# A nanobody against a DUF4325 domain-containing protein

Target, a DUF4325 domain-containing protein from Planctomycetia: MTPIRVVELIGPVCVDPEDGAVLCQQTHTALAQGACAILDFSGVRTLTSSFLNSAVSCLFANFSVDALSQRLNWTGLDSTDEKLVHLVLKNAARYYNATPDQQAAILSASNRALED

Starting nanobody (VHH): EVQLQESGGGLVQAGGSLRLSCAASGRTSNVNSMGWFRQAPGKEREFVAEINRYFEITYYADSVKGRFTISRDNAKNTVYLQMNSLKPEDTAVYYCAAKDVGAKEFAYWGQGTQVTVSS

Backbone model:
Amino acid sequence: MTPIRVVELIGPVCVDPEDGAVLCQQTHTALAQGACAILDFSGVRTLTSSFLNSAVSCLFANFSVDALSQRLNWTGLDSTDEKLVHLVLKNAARYYNATPDQQAAILSASNRALED
Amino acid sequence: EVQLQESGGGLVQAGGSLRLSCAASGRTSNVNSMGWFRQAPGKEREFVAEINRYFEITYYADSVKGRFTISRDNAKNTVYLQMNSLKPEDTAVYYCAAKDVGAKEFAYWGQGTQVTVSS
Repeated sequence: MTPIRVVELIGPVCVDPEDGAVLCQQTHTALAQGACAILDFSGVRTLTSSFLNSAVSCLFANFSVDALSQRLNWTGLDSTDEKLVHLVLKNAARYYNATPDQQAAILSASNRALED
Repeated sequence: EVQLQESGGGLVQAGGSLRLSCAASGRTSNVNSMGWFRQAPGKEREFVAEINRYFEITYYADSVKGRFTISRDNAKNTVYLQMNSLKPEDTAVYYCAAKDVGAKEFAYWGQGTQVTVSS
């Protein structure tokens, strides 16, 4: 399989949610075709949670956590960025595995919160 | 090629604890999960525990749940198995194993480390 080279797709500064959505779409396409996806962050100098949340959100909406854990991988991260990725994946998995009531509680009153 | 090196095995009294380590080296960029298997004399190799590299997902054999904990330090490409409340039945050679993203089977194996639990 061919890695998605994030520095080539996005550039070395990965901070914007809109750029995250571009990465998410590319990754989704690979996963929807039955392939595995490797996100290669070599050459990326700046990485934020805003970018990463956007980069994974559509994946958790369309694939189970088990499927993602087996078919999505990461490389080219330093230790600080690995910790950020772990945190983002932990929070996304908690949100998207939650029941509708739990999701509503996480979102407070910002969405279809029928019960709290 | 992926190389796995186990350490931390030894002799311990029943009720005691040991911590196993497994360091991965080589071409690890595709490695997605690491885990532990064990094989007692005259028995088939059995699954013990597995941890995903980036997701917070762990799996345990029923025989070790509550007593063993798998953890990881990705900066060192290392996984650990904390074994508490050890029993003579835990005596085995413990093997570190790794698998690539998308694989159904563990393809990479260490040489094993002996754990002996005396009564």

## The site

Residues are numbered sequentially along each chain, not by an antibody scheme. All structures and effects on binding are computed estimates, and none was measured.

In the starting model, the binder's CDR2 lay across a helical face of the target that included Phe60, Ser69, Glu82, His86, Leu89 and Lys90. CDR1 met the neighbouring target strand at Asn73, and CDR3 reached target Cys36, Ile38, Gln70 and Arg71. Each design added substitutions to the current lead, initially the starting nanobody, and was compared with it.

## CDR2 and the helical face

The predicted change in binding for R53L+F55T was a large decrease. Binder Arg53 had made a backbone hydrogen bond to target His86, and Phe55 had packed against target Phe60, Leu68, Ser69 and Leu89. The variant could not be placed reliably on the target. A small, polar threonine would cover this mostly hydrophobic patch poorly, although the two substitutions were not separated.

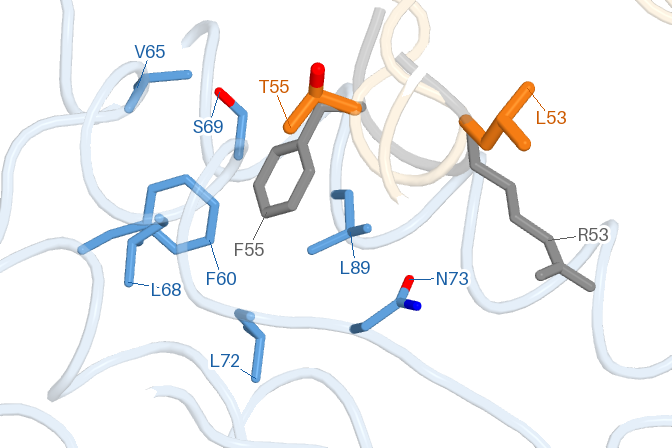
F55T and R53L, laid onto the earlier design's pose near target Phe60, Leu68, Asn73 and Leu89, with old side chains gray, new ones orange and target residues blue. In every panel, a dashed line is a polar contact in that particular model; the text counts only contacts that most of the models share.

N30L+F55T probably impaired binding, according to the prediction. Binder Asn30 in CDR1 had only grazed target Ile38 and Asn73, and the pose was again uncertain. The shared loss of the Phe55 ring was therefore the likelier cause.

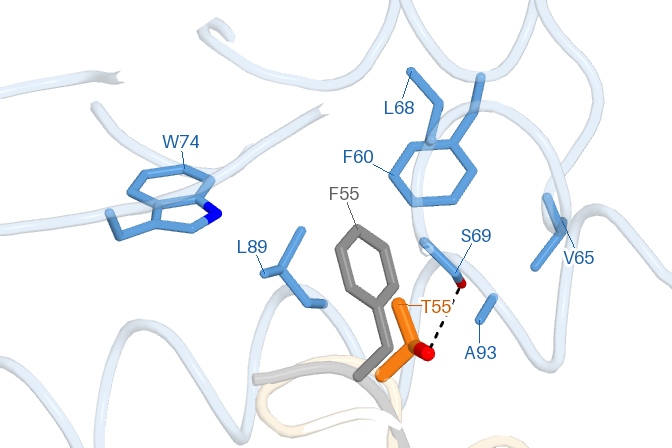
F55T beside target Phe60, Val65, Leu68, Ser69 and Leu89.

In the computational screen, F55M+V101M was predicted to weaken binding greatly. Binder Val101 in CDR3 had rested on target Cys36, Ile38, Arg71 and Asn73, so this design altered both that patch and the one beneath Phe55. No dependable pose emerged. Methionine is hydrophobic but flexible, which suggested that shape mattered as well as nonpolar character.

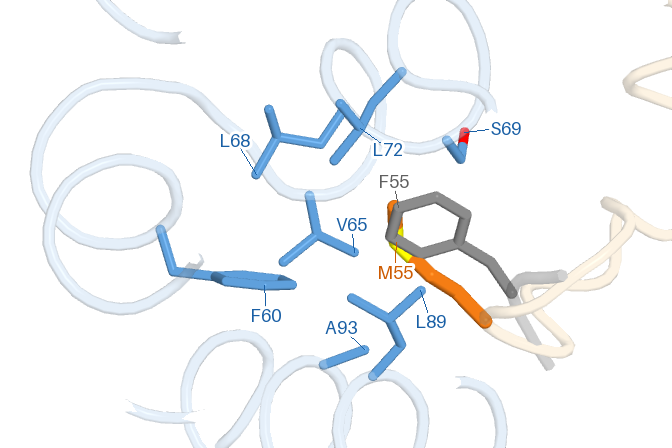
F55M beside target Phe60, Leu68, Leu72 and Leu89.

The R53T+E56L variant roughly kept its predicted affinity, and the lead was unchanged. Binder Thr53 only brushed target His86, without the earlier hydrogen bond. Leu56 packed on His86, whereas Glu56 had packed on target Lys90. Either the old contacts contributed little or the new packing offset their loss.

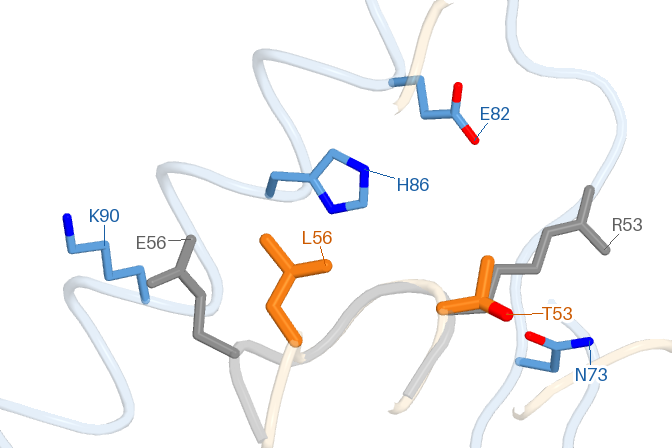
R53T and E56L near target Glu82, His86 and Lys90.

As for F55S+G102F, it was expected to bind much worse. Serine removed the ring at binder position 55, while phenylalanine added bulk where Gly102 had formed a backbone-to-backbone hydrogen bond with target Gln70. Either could have been disruptive, and the model offered no trustworthy pose to distinguish them.

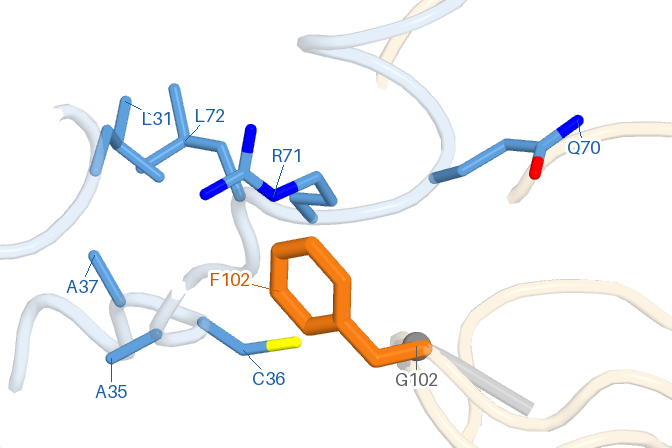
G102F, laid onto the earlier design's pose, near target Cys36, Gln70 and Arg71.

For Y54W+E56D, the computed effect on binding was an increase. Binder Tyr54 had packed on target Trp74, Glu82 and His86, with hydrogen bonds to Glu82 and the Trp74 backbone. Trp54 traded those bonds for one to target Asn73, kept the packing and extended it to Leu77 and Val85. The shorter Asp56 formed a salt bridge with target Lys90, and binder Lys99 gained a hydrogen bond to target Gln70. Broader ring coverage and charge pairing were both plausible contributors. This design became the current lead.

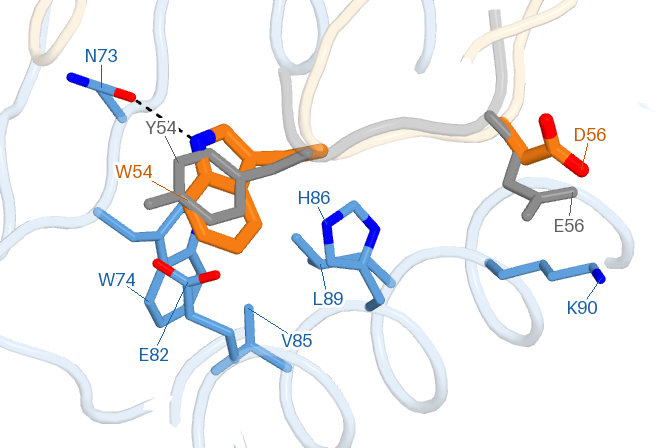
Y54W and E56D among target Asn73, Trp74, Glu82, Val85, His86 and Lys90.

## The loops around target Ser69 to Asn73

S29D+N30R probably made no difference to modelled binding and was not retained. Binder Asp29 kept the hydrogen bond that Ser29 had made to target Asn73, as was reasonable for a bond from the backbone. Arg30, like Asn30, only skimmed target Ile38 and Asn73. Neither new charge appeared to find a partner.

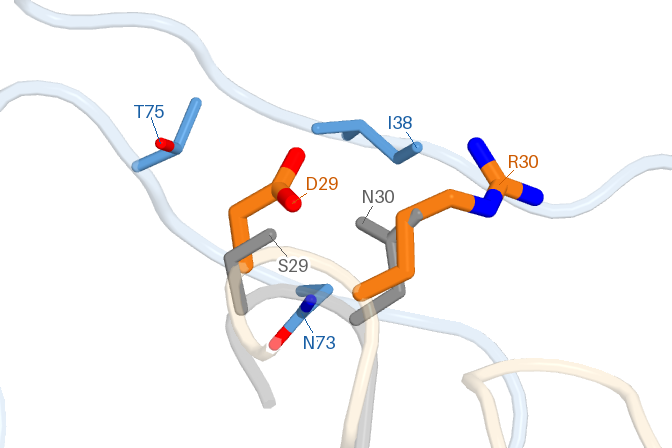
S29D and N30R near target Ile38, Asn73 and Thr75.

The screen predicted that N52I+I57L would weaken binding sharply. Binder Ile52 packed on target Ser69 as Asn52 had, but Leu57 gave up the packing of Ile57 on target Val65 and made only slight contact with Ser69. Binder Asp56 also lost its packing and salt bridge with target Lys90. The changed branching may have unsettled CDR2 beyond the substituted positions.

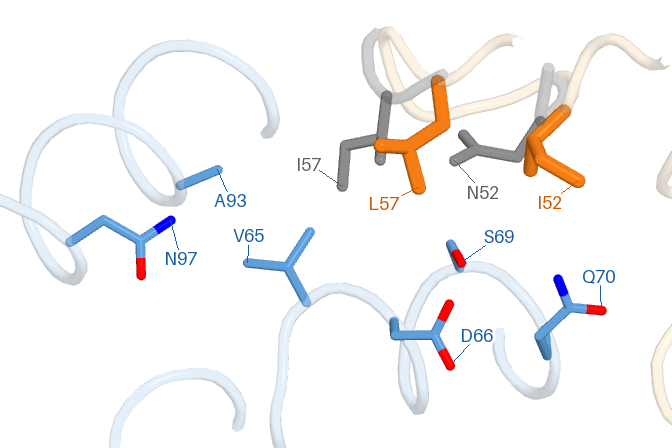
I57L and N52I near target Val65, Asp66, Ser69 and Gln70.

The S33G+G102A variant lost affinity in the model. Binder Ser33 had lightly touched target Gln70 and Gly102 had hydrogen-bonded to it, but neither replacement held a stable contact. Binder Val101 also lost its packing on target Leu72. Glycine allows backbone angles that alanine disfavours, so a shift in CDR3 was one possible explanation.

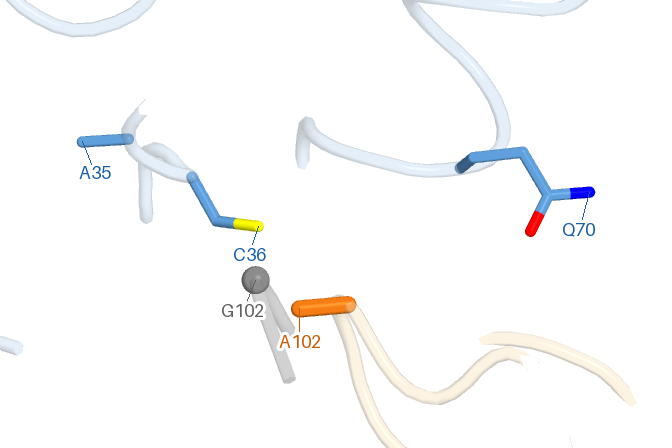
G102A near target Ala35, Cys36 and Gln70.

With N32Y+D56E, the expectation was much poorer binding. Binder Asn32 had hydrogen-bonded to the backbone of target Ser69 and Gln70, and Asp56 had paired with target Lys90. The variant had no reliable pose. Since the starting nanobody had accommodated Glu56, suspicion fell more on the bulky tyrosine so close to the target backbone.

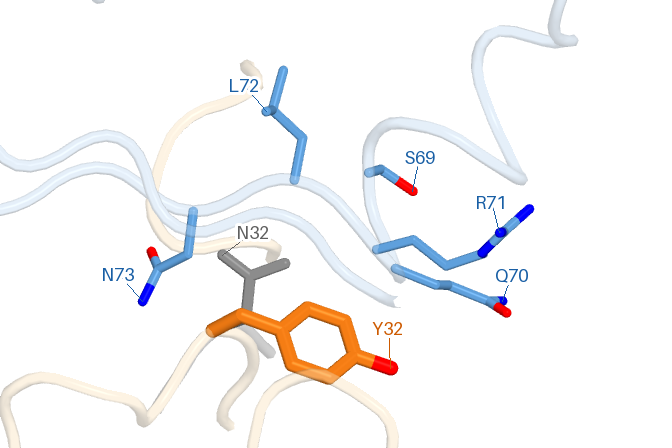
N32Y beside target Ser69, Gln70, Arg71, Leu72 and Asn73.

The calculated change in binding for N52K+G102A was a steep decrease. Binder Lys52 lost the packing on target Ser69 and only grazed Gln70, while Ala102 lost the bond to Gln70 and brushed target Met1 and Cys36. Binder Trp54 came off target Leu77, and Asp56 off Lys90. The drop exceeded that of the earlier G102A design, hinting that a long, charged side chain suited position 52 poorly.

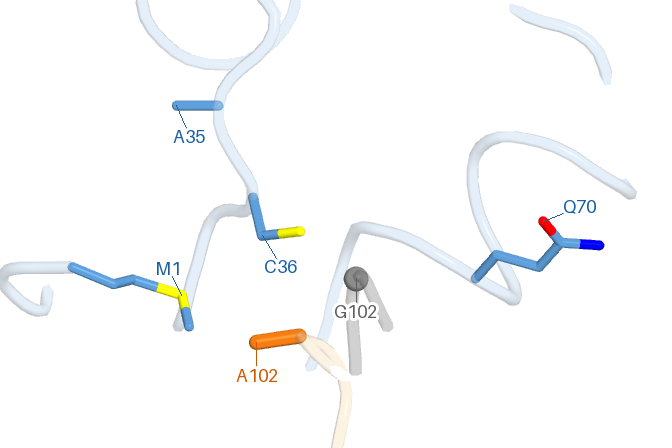
G102A near target Met1, Ala35, Cys36 and Gln70.

N32I+V101I probably improved binding, by the model's estimate. Binder Ile32 exchanged the hydrogen bonds to the target backbone for packing on target Asn73. Ile101 kept the valine's contacts with target Cys36, Ile38, Arg71, Leu72 and Asn73 and also reached Met1, while binder Phe55 added target Val65. Closer nonpolar packing apparently outweighed the losses, which included the bond from Gly102 to target Gln70 and the packing of Asp56 on target Lys90. Both substitutions entered the current lead, their separate shares unknown.

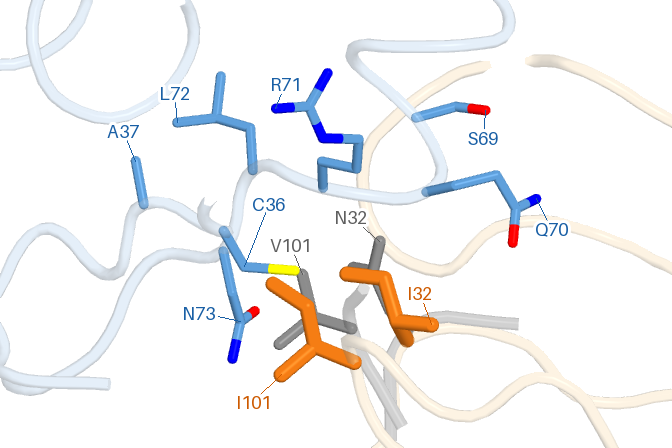
V101I and N32I near target Cys36, Ser69, Gln70, Arg71, Leu72 and Asn73.

In the screen, I32F+F55L was predicted to weaken binding severely. Binder Ile32 had sat against target Asn73, and Phe55 had spanned target Phe60, Val65, Leu68, Ser69 and Leu89. The variant's placement was uncertain. A ring may have crowded position 32, leucine may have underfilled the patch at 55, or both.

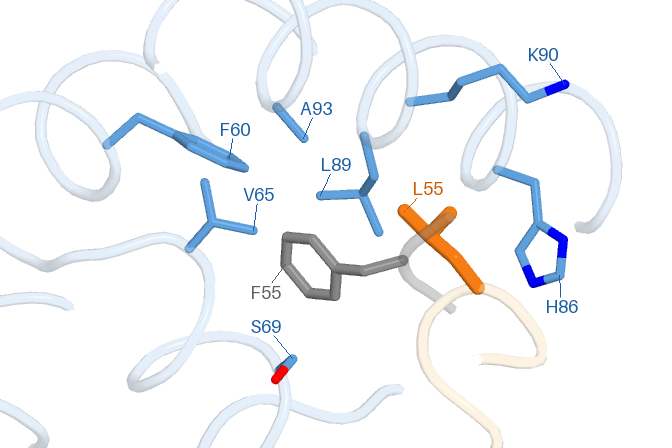
F55L near target Phe60, Val65, Ser69 and Leu89.

## Across the helices and the strand

The N52F+I57V variant gained predicted affinity. Binder Asn52 had packed on target Ser69 and hydrogen-bonded to its backbone, whereas Phe52 lay across both Ser69 and Gln70. Val57 packed on Ser69 where Ile57 had met target Val65, and binder Tyr59 moved its hydrogen bond from target Asp66 to Gln70. A flat ring may have covered this polar surface better than isoleucine or lysine could, perhaps with the smaller valine making room. The pair was carried forward as the current lead.

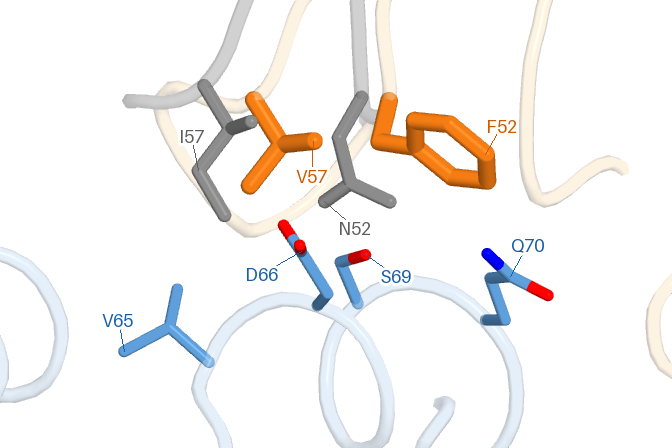
N52F and I57V near target Val65, Asp66, Ser69 and Gln70.

Turning to N30Y+W54Q, this design was expected to bind far worse. Binder Tyr30 gained packing on target Ile38, and Gln54 hydrogen-bonded to target Asn73, Trp74 and His86. However, the tryptophan's packing on Glu82, Val85, His86 and Leu89 was gone. So were the binder's Arg53 salt bridge to target Glu82, its Phe55 contact with Val65 and its Tyr59 bond to Gln70. Added hydrogen bonds seemed a poor substitute for a broad aromatic surface.

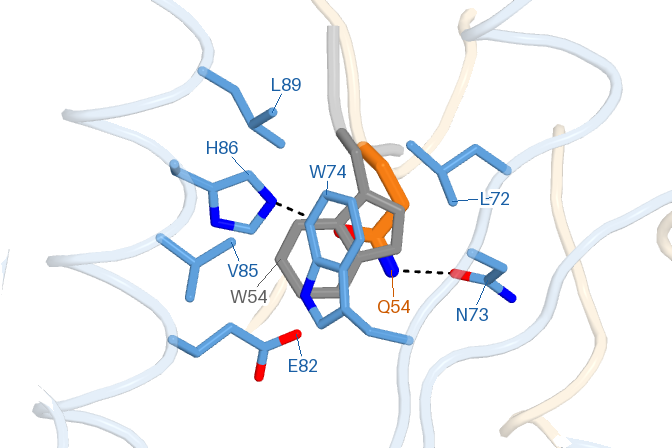
W54Q among target Asn73, Trp74, Glu82, Val85, His86 and Leu89.

The predicted effect of I32S+F55V on binding was a large decrease. Binder Ser32 made no lasting contact where isoleucine had packed on target Asn73. Val55 retained only target Ser69, leaving Phe60, Val65, Leu68 and Leu89. Both side chains were presumably too small to reach the surfaces their predecessors had covered.

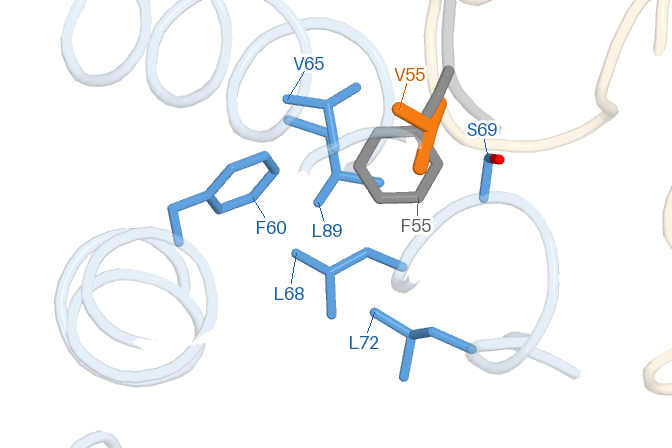
F55V near target Phe60, Val65, Leu68, Ser69 and Leu89.

D56E+I101M probably impaired binding, judging from the model. Binder Asp56 had by now only a marginal contact with target Lys90, and Glu56 restored packing and a salt bridge. Met101 kept the isoleucine's contacts and picked up target Met1, which the current lead no longer packed against. Elsewhere, binder Trp54 gained packing on target Asn73 but left Leu89, and Phe55 left Val65. The local gains did not explain the outcome, though the ring contacts lost in CDR2 may have mattered.

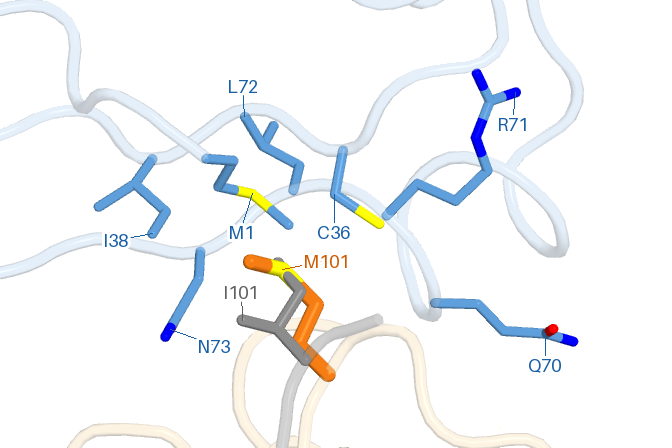
I101M near target Met1, Cys36, Ile38, Arg71, Leu72 and Asn73.

## The whole interface

The best design overall combined N32I+N52F+Y54W+E56D+I57V+V101I. It was predicted to bind far better than the starting nanobody, and its interface was modelled with confidence.

Final sequence: EVQLQESGGGLVQAGGSLRLSCAASGRTSNVISMGWFRQAPGKEREFVAEIFRWFDVTYYADSVKGRFTISRDNAKNTVYLQMNSLKPEDTAVYYCAAKDIGAKEFAYWGQGTQVTVSS

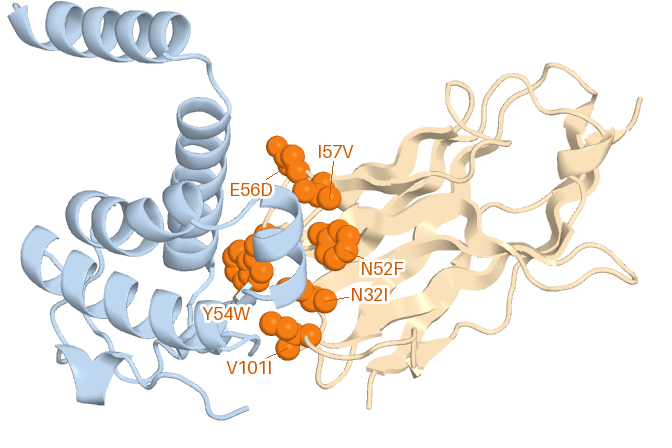
The final complex, with the target pale blue, the binder pale orange and the side chains that differ from the start shown as orange spheres.

Because substitutions came in pairs, preferences at single positions remained inferences. The predictions favoured an aromatic core in CDR2, with binder Phe55 on target Phe60, Val65, Leu68 and Leu89, Trp54 across target Trp74, Glu82, Val85 and His86, and Phe52, paired with Val57, at target Ser69 and Gln70. They also favoured isoleucine at binder positions 32 and 101, against target Asn73 and the patch around Cys36 and Ile38. Supporting hydrogen bonds ran from the binder's Ser29 backbone to target Asn73, Tyr59 to Gln70, and framework Asn74 to His86, alongside the salt bridge from Arg53 to target Glu82.

Binder positions 29, 30, 53 and 56 tolerated some change, and a salt bridge to target Lys90 did not ensure better predicted binding. The predictions disfavoured every design that replaced Phe55 or Gly102, as well as those with a ring or serine at 32, isoleucine or lysine at 52, glutamine at 54, or methionine at 101. On the whole, they favoured close-fitting aromatic and branched side chains over additional polar contacts.